# Reading a nanobody interface with the Herbaspirillum chaperone CesT

The target was the Tir chaperone family protein CesT from Herbaspirillum: MSIERYRALVERLYVTLGIDAAPGMTQAAHLSIDGIEFHLFHGGLLAPDSVIMHCVFGVLPVASRESILLRLLHTQSRLFGVCAPVFSHDASNDRITLMCRFPLQDDEQARSTLELLQFFSAMAKRWGADHFIER

The starting binder was this nanobody (VHH): ELQLVESGGGLVQAGGSLTVSCAASGDISNILLMGWSRQAPGKERELVAEIILEDIINYADTVKGRFTISRDNAKNTLYLQMNSLKPEDTAMYYCAALQYKIDRLLKRHWGQGTQVTVSG

Backbone model:
């Protein structure tokens, strides 16, 4: 039942974004908004009524890592009320990814989800430009 | 309910300057983003500038260097200072705010808009 609501959400997002989905494509929900990559997953056994969202911010630069990481922690704390997101770092390729979990809900789910994705895409684009570092 | 009211639009000659304002009132809690969008006749509404979490600022490429967005938190007022105006900047300018609701839903609010017309 919850997996069916997840699949319905992904299908509505695809329709809203103008993506032609073949059968089975909704299980690998990969989206791009303004050049920012998103991956959506059902929460599985640990969070069956949830959607897991991954937003790729980009590669952590070699320079100024301490300042950049402190700013990410600051930003993370200011987002706690939105979906308590976590910034993660993959040491194998130095990628920064924002991850969060949000509940599956009623008929307005696709619009609210799209607003959330657009909000994070705007942040990711700005981070890609200057890594939130003041000049 | 959050209310957004724009003002300050008008007619200005090319090369001139104009500031538009957006006063926020009512339930102003938990605003994550405020910004300006514009819509010219027969065109889609487009983002002009936005402030995310009060200190992350984005501009559309077409206005970067000419427009400045700012917010006066004491007055709950968003500003857009527009310099070196071009006829292509002619549009209805809309204030927007993205508000987090306690039930974890995001809601985008719009004002009614203020017209900016650039002649010459």
């Amino acid at each position: 039942m919850s997996i069916e609501r997840y699949r319905a959400l992904v299908e509505r997002l695809y329709v809203t974004l103008g993506i032609d989905a073949a059968p089975g494509m909704t299980q690998a929900a990969h989206l791009s908004i303004d050049g920012i990559e998103f991956h959506l997953f059902h929460g599985g056994l640990l969070a069956p009524d949830s959607v897991i969202m991954h937003c790729v911010f980009g590669v952590l630069p070699v320079a100024s890592r301490e300042s950049i990481l402190l700013r990410l922690l600051h930003t993370q704390s200011r987002l706690f009320g939105v979906c308590a997101p976590v910034f993660s770092h993959d040491a194998s390729n130095d990628r920064i990814t924002l991850m969060c979990r949000f509940p599956l809900q009623d008929d307005e789910q696709a619009r609210s989800t799209l607003e959330l994705l657009q909000f994070f895409s705007a942040m990711a684009k700005r981070w890609g430009a200057d890594h939130f570092i003041e000049r | 309910e959050l209310q957004l009211v724009e003002s300050g639009g008008g007619l200005v000659q090319a090369g001139g300057s104009l500031t538009v304002s957006c006063a926020a009132s009512g339930d102003i809690s938990n605003i994550l983003l405020m910004g300006w969008s514009r819509q010219a006749p027969g065109k889609e509404r487009e983002l002009v500038a936005e402030i995310i979490l009060e200190d992350i600022i984005n501009y559309a490429d077409t206005v970067k260097g000419r427009f400045t967005i700012s917010r006066d938190n004491a007055k709950n007022t968003l500003y857009l200072q527009m310099n070196s105006l071009k006829p292509e900047d002619t549009a209805m300018y809309y204030c927007a705010a993205l508000q987090y609701k306690i039930d974890r839903l995001l809601k985008r609010h719009w004002g009614q808009g203020t017209q900016v017309t650039v002649s010459g």

The site was mostly helical, with a hydrophobic patch around target Leu116 and Phe119, a loop carrying Gly81 and Val82, and charged residues including Arg71, Arg78 and Glu115. The nanobody met it with all three binding loops, CDR1, CDR2 and CDR3. Numbering runs sequentially along each chain and follows no antibody scheme.

Every structure and binding outcome here was predicted by computer, and none was measured. A script made each mutant from the working design, meaning the best one up to that point.

## CDR1, CDR3 and the surface around target Phe119

With phenylalanine in place of Leu33 and proline in place of Arg104, the first mutant was predicted to bind more weakly than the starting design. Leu33 had only grazed target Phe119, and Arg104 had brushed the target loop from Gly81 to Cys83. The mutant could not be placed reliably on the target, so there were no new contacts to explain the loss.

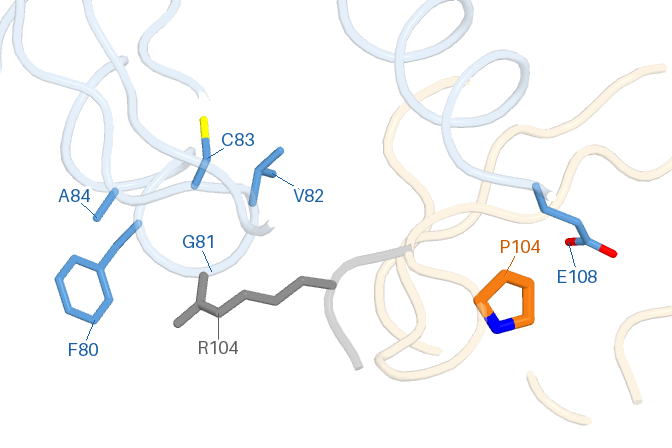
Proline in place of Arg104, overlaid on the earlier pose near target Gly81, Val82 and Cys83, with the old side chain gray, the new one orange and target residues blue. Here and below, any dashes link polar atoms that lie close in one sampled model; a bond that most other predictions lack is treated as absent in the text.

Tyrosine in place of both Leu32 and Asn58 left predicted affinity about the same, and neither was kept. Tyr32 preserved the packing on target Val82 and Phe119 and also reached Gly81, while binder Leu33 settled against Phe119. Tyr58 traded a hydrogen bond to the backbone of target Ala122 for packing on Arg126. The gains and the loss may have cancelled.

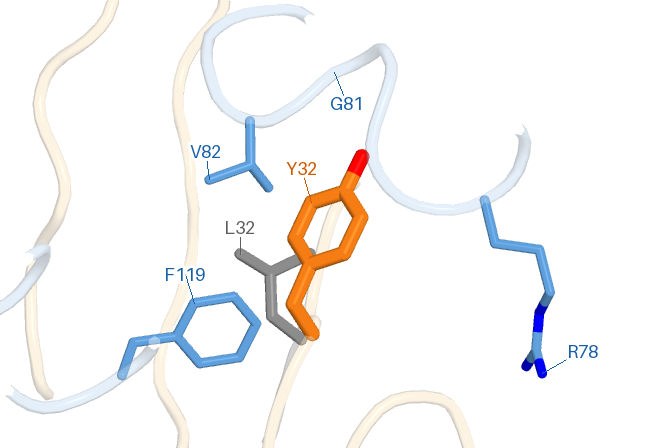
Tyrosine in place of Leu32, beside target Gly81, Val82 and Phe119.

Lysine in place of Leu98 and histidine in place of Leu106 made a poorer predicted binder. Both leucines had rested on target Glu115, with Leu98 also covering Phe119 and Leu106 covering Leu116. His106 held no steady contact. Lys98 formed a salt bridge with Glu115, but binder Arg108 lost its own, suggesting that the mutant gave up hydrophobic packing merely to exchange one ion pair for another.

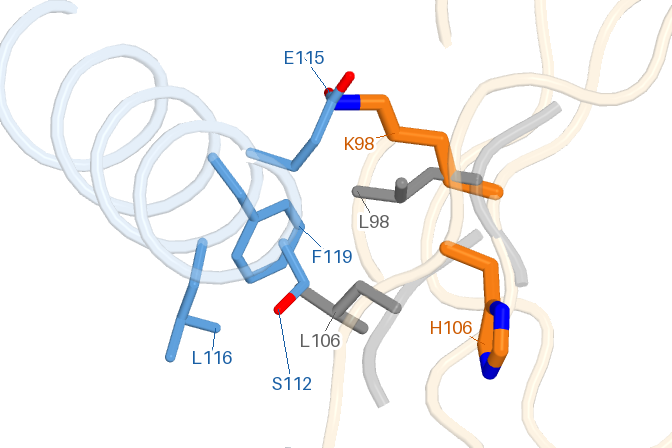
Lysine in place of Leu98 and histidine in place of Leu106, near target Glu115, Leu116 and Phe119.

## CDR2 near target Arg126, and the middle of CDR3

Leucine in place of Ile56, together with glycine in place of Arg104, was predicted to improve binding, and this mutant became the working design. Leu56 lay against target Arg126 and Phe132 as isoleucine had. Gly104 dropped the arginine's faint contact with the target's Val82 loop, and binder Leu53 stopped packing on target Arg78. These contacts do not explain the gain, although glycine may have let CDR3 bend more comfortably.

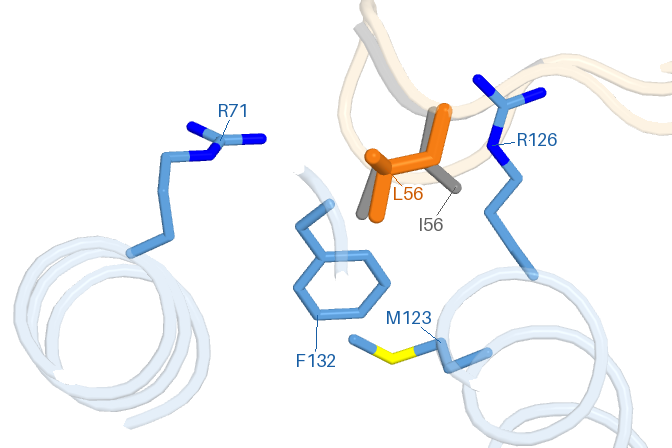
Leucine in place of Ile56, beside target Arg126 and Phe132.

A mutant with asparagine in place of Glu54, arginine in place of Ile57 and isoleucine in place of Leu105 came out level in the prediction and was not adopted. Position 54 still only brushed target Arg78. Position 57 kept its hydrogen bond to target Arg126, which used the binder's backbone. Position 105 shifted from target Ser112 to Gln105, and new interactions elsewhere, including a salt bridge from binder Asp55 to target Arg135, brought no net benefit.

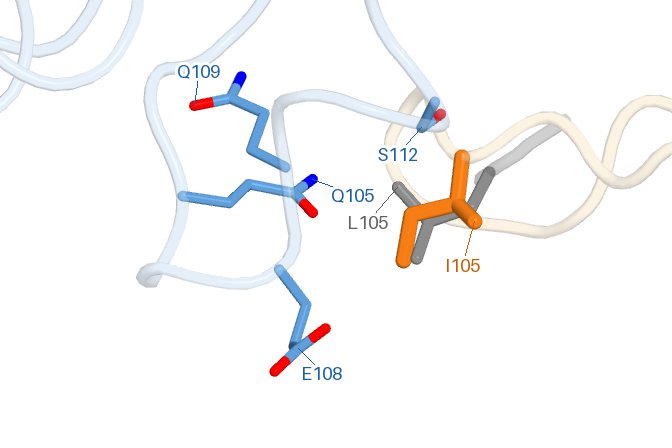
Isoleucine in place of Leu105, with target Gln105 and Ser112.

## CDR3 at target Glu115

Predicted affinity was much lower with valine in place of Ile57, methionine in place of Leu98 and lysine in place of Arg108. Val57 retained the backbone bond to target Arg126, and Met98 retained the packing on target Glu115 and Phe119. Lys108 still touched Glu115 but no longer formed the salt bridge. Arginine's longer reach and broad guanidinium group may matter here, although the accompanying mutations could share the blame.

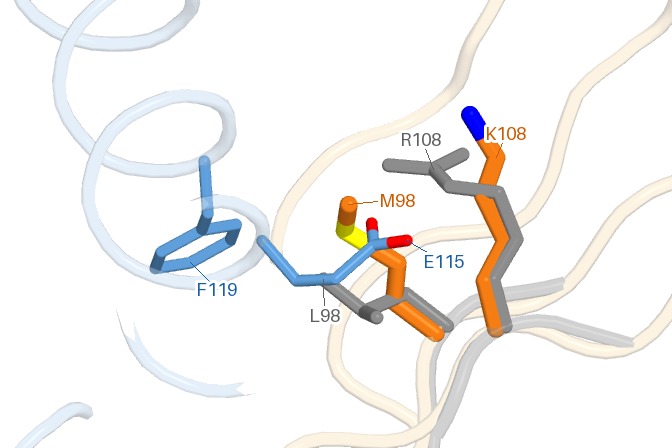
Methionine in place of Leu98 and lysine in place of Arg108, against target Glu115 and Phe119.

Tryptophan in place of Leu106 and isoleucine in place of Arg108 came out far behind in the prediction. No dependable pose emerged. Leu106 had fitted against target Glu115 and Leu116, with a backbone hydrogen bond to Ser112. Tryptophan may have suited that space poorly, and isoleucine had no charge with which to replace the arginine's salt bridge.

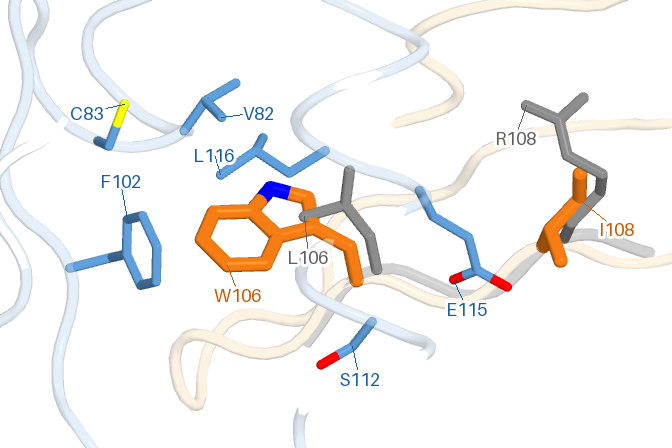
Tryptophan in place of Leu106 and isoleucine in place of Arg108, near target Ser112, Glu115 and Leu116.

## The target's Val82 loop and the acidic residues of CDR2

Arginine in place of Glu50 and phenylalanine in place of Tyr100 were predicted to impair binding severely. The contacts gave no clear reason: position 50 still skimmed target Ala122, and Phe100 sat on target Gly81 and Val82 as tyrosine had. One possibility is that reversing a negative charge in CDR2 was unfavorable near this arginine-rich part of the target.

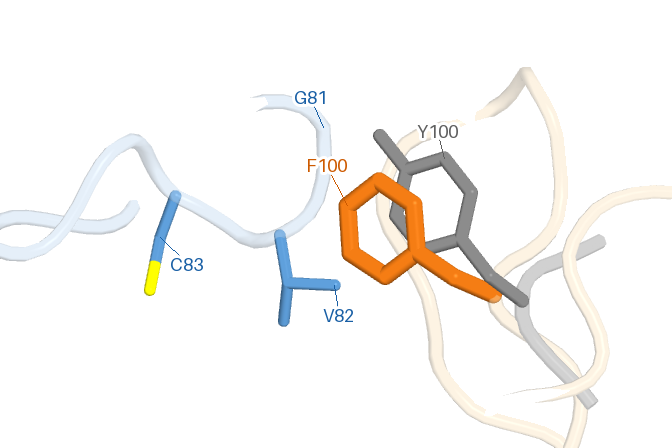
Phenylalanine in place of Tyr100, beside target Gly81, Val82 and Cys83.

Glutamate in place of Leu32 and threonine in place of Asp55 gave a much poorer predicted binder. Its position on the target was uncertain, so only the old contacts offered clues. Leu32 had covered target Val82 and Phe119, an unlikely home for a carboxylate. Asp55 had formed salt bridges with target Arg71 and Arg78, which neutral threonine could not reproduce.

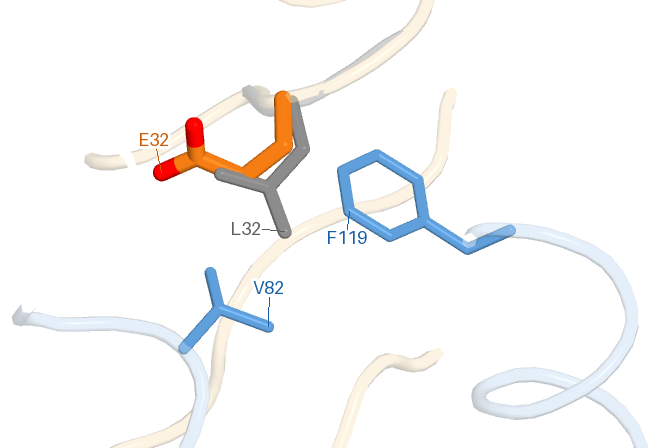
Glutamate in place of Leu32, near target Val82 and Phe119.

With glutamate in place of Asp55 and leucine in place of Tyr100, the nanobody was predicted to bind more tightly, and both mutations were carried forward. Glu55 kept the salt bridges to target Arg71 and Arg78, while Leu100 touched target Gly81 and Val82 more lightly than tyrosine had. The longer acid may have met the arginines at a better angle, but neither mutation was tested alone.

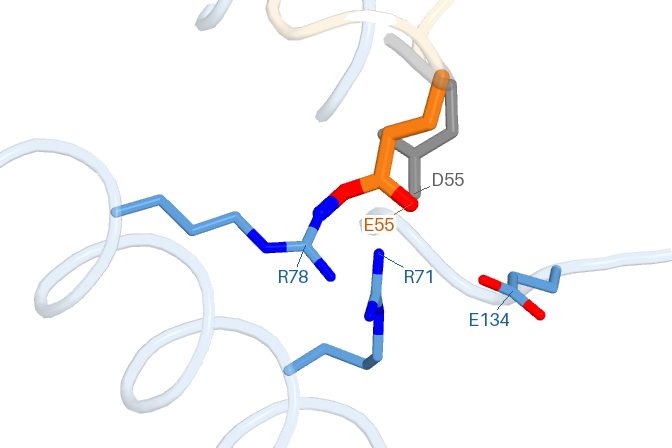
Glutamate in place of Asp55, with target Arg71 and Arg78.

## The hydrophobic face: target Leu116, Phe119 and Phe132

Glycine in place of Leu32, phenylalanine in place of Ile52 and arginine in place of Leu56 lowered predicted affinity sharply. The prediction found no convincing pose. Glycine removed the side chain that had covered target Val82 and Phe119, and phenylalanine added bulk where Ile52 had fitted against target Phe119, Ala122 and Met123. Arg56 put a positive charge where leucine had met target Arg126 and Phe132. Any of these could have contributed.

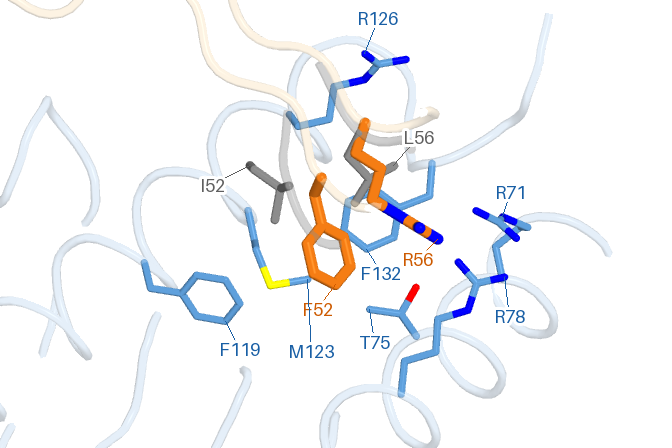
Phenylalanine in place of Ile52 and arginine in place of Leu56, overlaid on the earlier pose near target Phe119, Met123, Arg126 and Phe132.

The mutant carrying glutamate in place of Leu56 and glutamine in place of Leu106 was predicted to bind far more weakly. It too lacked a reliable pose. Leu56 had leaned on target Arg126 and Phe132, and Leu106 on target Glu115 and Leu116. Polar replacements probably matched these surfaces badly, since even a charged residue can present its hydrocarbon stem for packing.

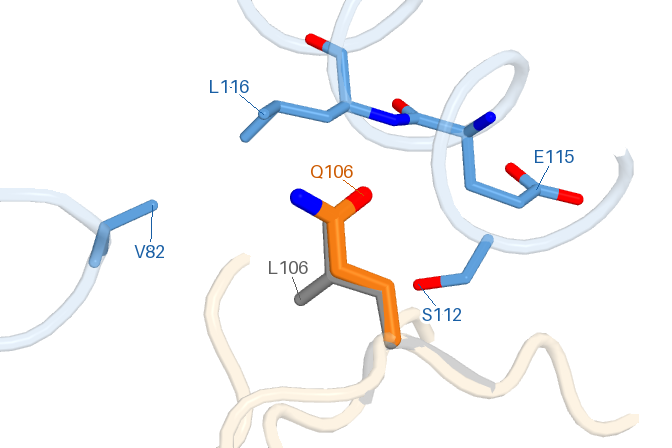
Glutamine in place of Leu106, overlaid on the earlier pose near target Ser112, Glu115 and Leu116.

Tryptophan in place of Leu32, tyrosine in place of Ile57 and arginine in place of Leu106 came out behind in the prediction. Yet Trp32 extended its packing to target Leu116, Tyr57 added a hydrogen bond to target Arg135, and Arg106 added one to target Ser112. Against that, position 106 left target Glu115, and binder Glu55 lost its salt bridge to target Arg71. Those losses, or the cost of burying a charge beside Leu116, may have outweighed the additions.

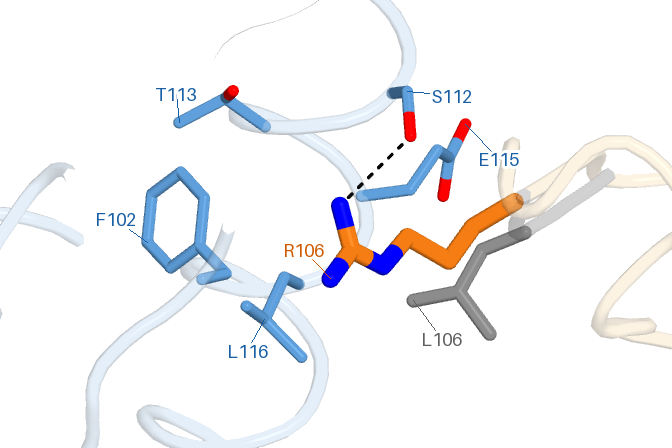
Arginine in place of Leu106, among target Ser112, Glu115 and Leu116.

Predicted affinity was far lower with asparagine in place of Leu32, methionine in place of Leu33 and asparagine in place of Asp103. Asn32 still lay on target Val82 and Phe119, Met33 met Phe119 more fully than leucine had, and Asn103 gained a backbone hydrogen bond to target Gln105. The contacts alone do not explain the drop, but holding a polar amide against a hydrophobic patch at position 32 may have been costly.

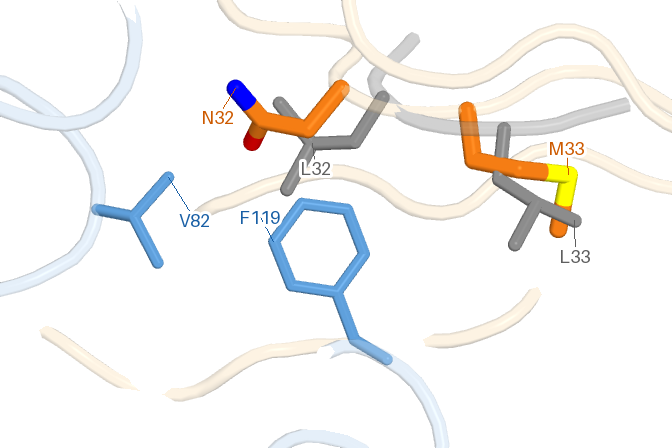
Asparagine in place of Leu32 and methionine in place of Leu33, against target Val82 and Phe119.

Tyrosine in place of Leu32, lysine in place of Gln99 and asparagine in place of Asp103 produced a better predicted binder, which became the working design. Tyr32 stayed on target Val82 and Phe119, position 99 had no steady contact before or after, and Asn103 picked up target Pro103. Binder Leu33 now packed on target Phe119, and Leu100 on Gly81 and Val82. Meanwhile, binder Leu53 left Phe119, and Leu106 lost its bond to target Ser112 and its packing on Glu115. Tyr32 and Asn103 had each appeared earlier without a gain, so the benefit cannot be assigned to a single mutation.

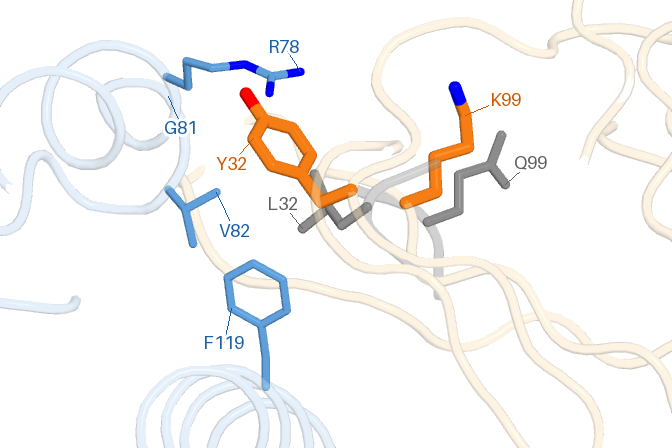
Tyrosine in place of Leu32 and lysine in place of Gln99, with target Gly81, Val82 and Phe119.

## The rim of CDR2 and the length of CDR3

Lysine in place of Glu54 and leucine in place of Arg108 were predicted to impair binding greatly. Position 54 lost only a glancing contact with target Arg78. Leu108 still rested on target Glu115 but could not form the salt bridge, and other CDR3 contacts with target Val82, Pro103 and Ser112 disappeared. This again suggested that Arg108 anchored the loop, though the charge reversal at position 54 may also have hurt.

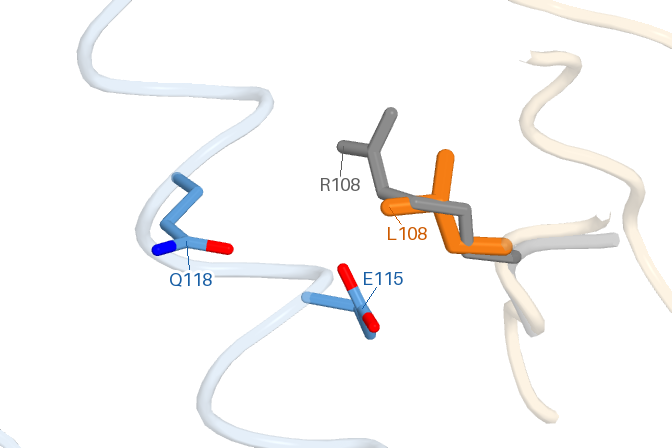
Leucine in place of Arg108, beside target Glu115 and Gln118.

Aspartate in place of Glu54 and glutamate in place of Ile102 made no appreciable difference to predicted binding, so the working design stood. The shorter acid lost the marginal contact with target Arg78, and position 102 had no stable partner in either form. Both side chains probably lay outside the main interface.

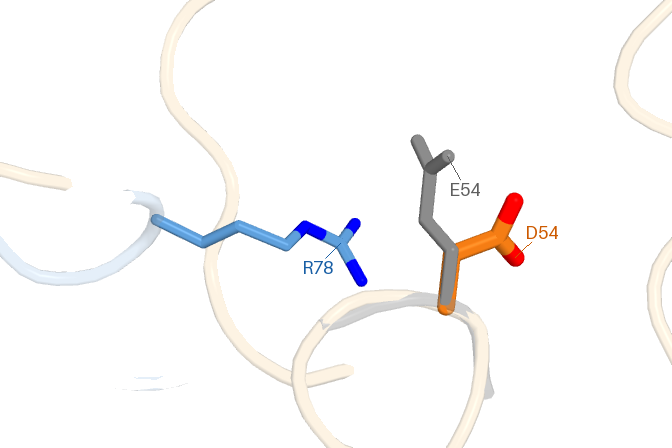
Aspartate in place of Glu54, near target Arg78.

With tyrosine in place of Leu100 and asparagine in place of Gly104, the mutant fell far behind in the prediction. Leu100 had packed on target Gly81 and Val82, whereas Tyr100 only grazed Gly81. Asn104, like the glycine, made just faint contacts. Binder Lys101 lost its hydrogen bond to target Ser112, and binder Asn103 and Leu105 left target Pro103. Because earlier working designs had accommodated Tyr100, the asparagine or the combination may have reshaped CDR3.

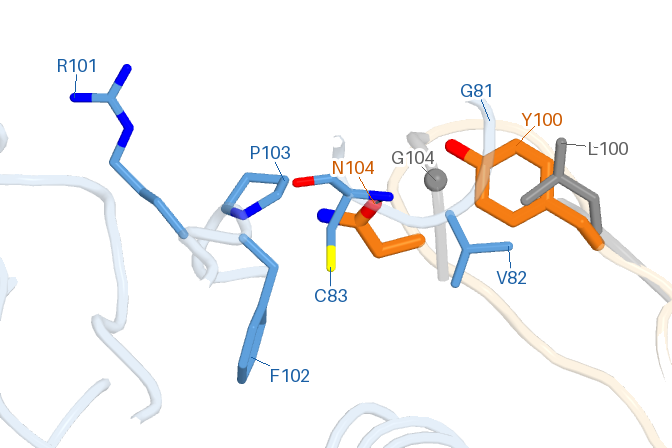
Asparagine in place of Gly104 and tyrosine in place of Leu100, near target Gly81, Val82, Cys83 and Pro103.

## The whole interface

The best design overall was: ELQLVESGGGLVQAGGSLTVSCAASGDISNIYLMGWSRQAPGKERELVAEIILEELINYADTVKGRFTISRDNAKNTLYLQMNSLKPEDTAMYYCAALKLKINGLLKRHWGQGTQVTVSG

It carried Tyr32, Glu55, Leu56, Lys99, Leu100, Asn103 and Gly104 as its changes from the start. It was predicted to bind much more tightly than the starting nanobody, with a confidently modelled interface.

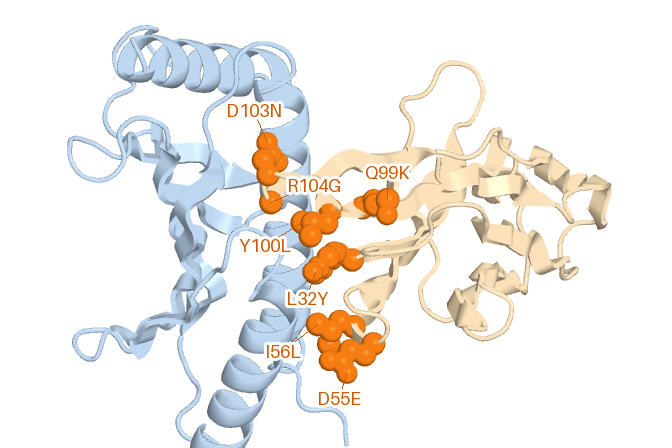
The final complex, with the target pale blue, the binder pale orange and side chains that differ from the start as orange spheres.

Since mutations always came in groups, the preferences at individual positions are inferences. At the center, the predictions favored hydrophobic cover for target Val82, Leu116 and Phe119, supplied by binder Leu33, Ile52, Leu98, Leu105 and Leu106, with tyrosine or leucine at 32. Around that, they favored leucine at 56 against target Phe132, and a CDR3 combining leucine at 100 with glycine at 104. Binder Leu53, Ile57 and Asn58 held the CDR2 edge through hydrogen bonds involving backbone atoms.

For charge, the predictions favored an acid at binder position 55 facing target Arg71 and Arg78, and arginine at 108 facing target Glu115. Every mutant that replaced Leu98, Leu106 or Arg108 fell behind, even with lysine at 108. The predictions also argued against glycine, asparagine or glutamate at 32, a charged side chain at 56, and turning the acids of CDR2 into bases.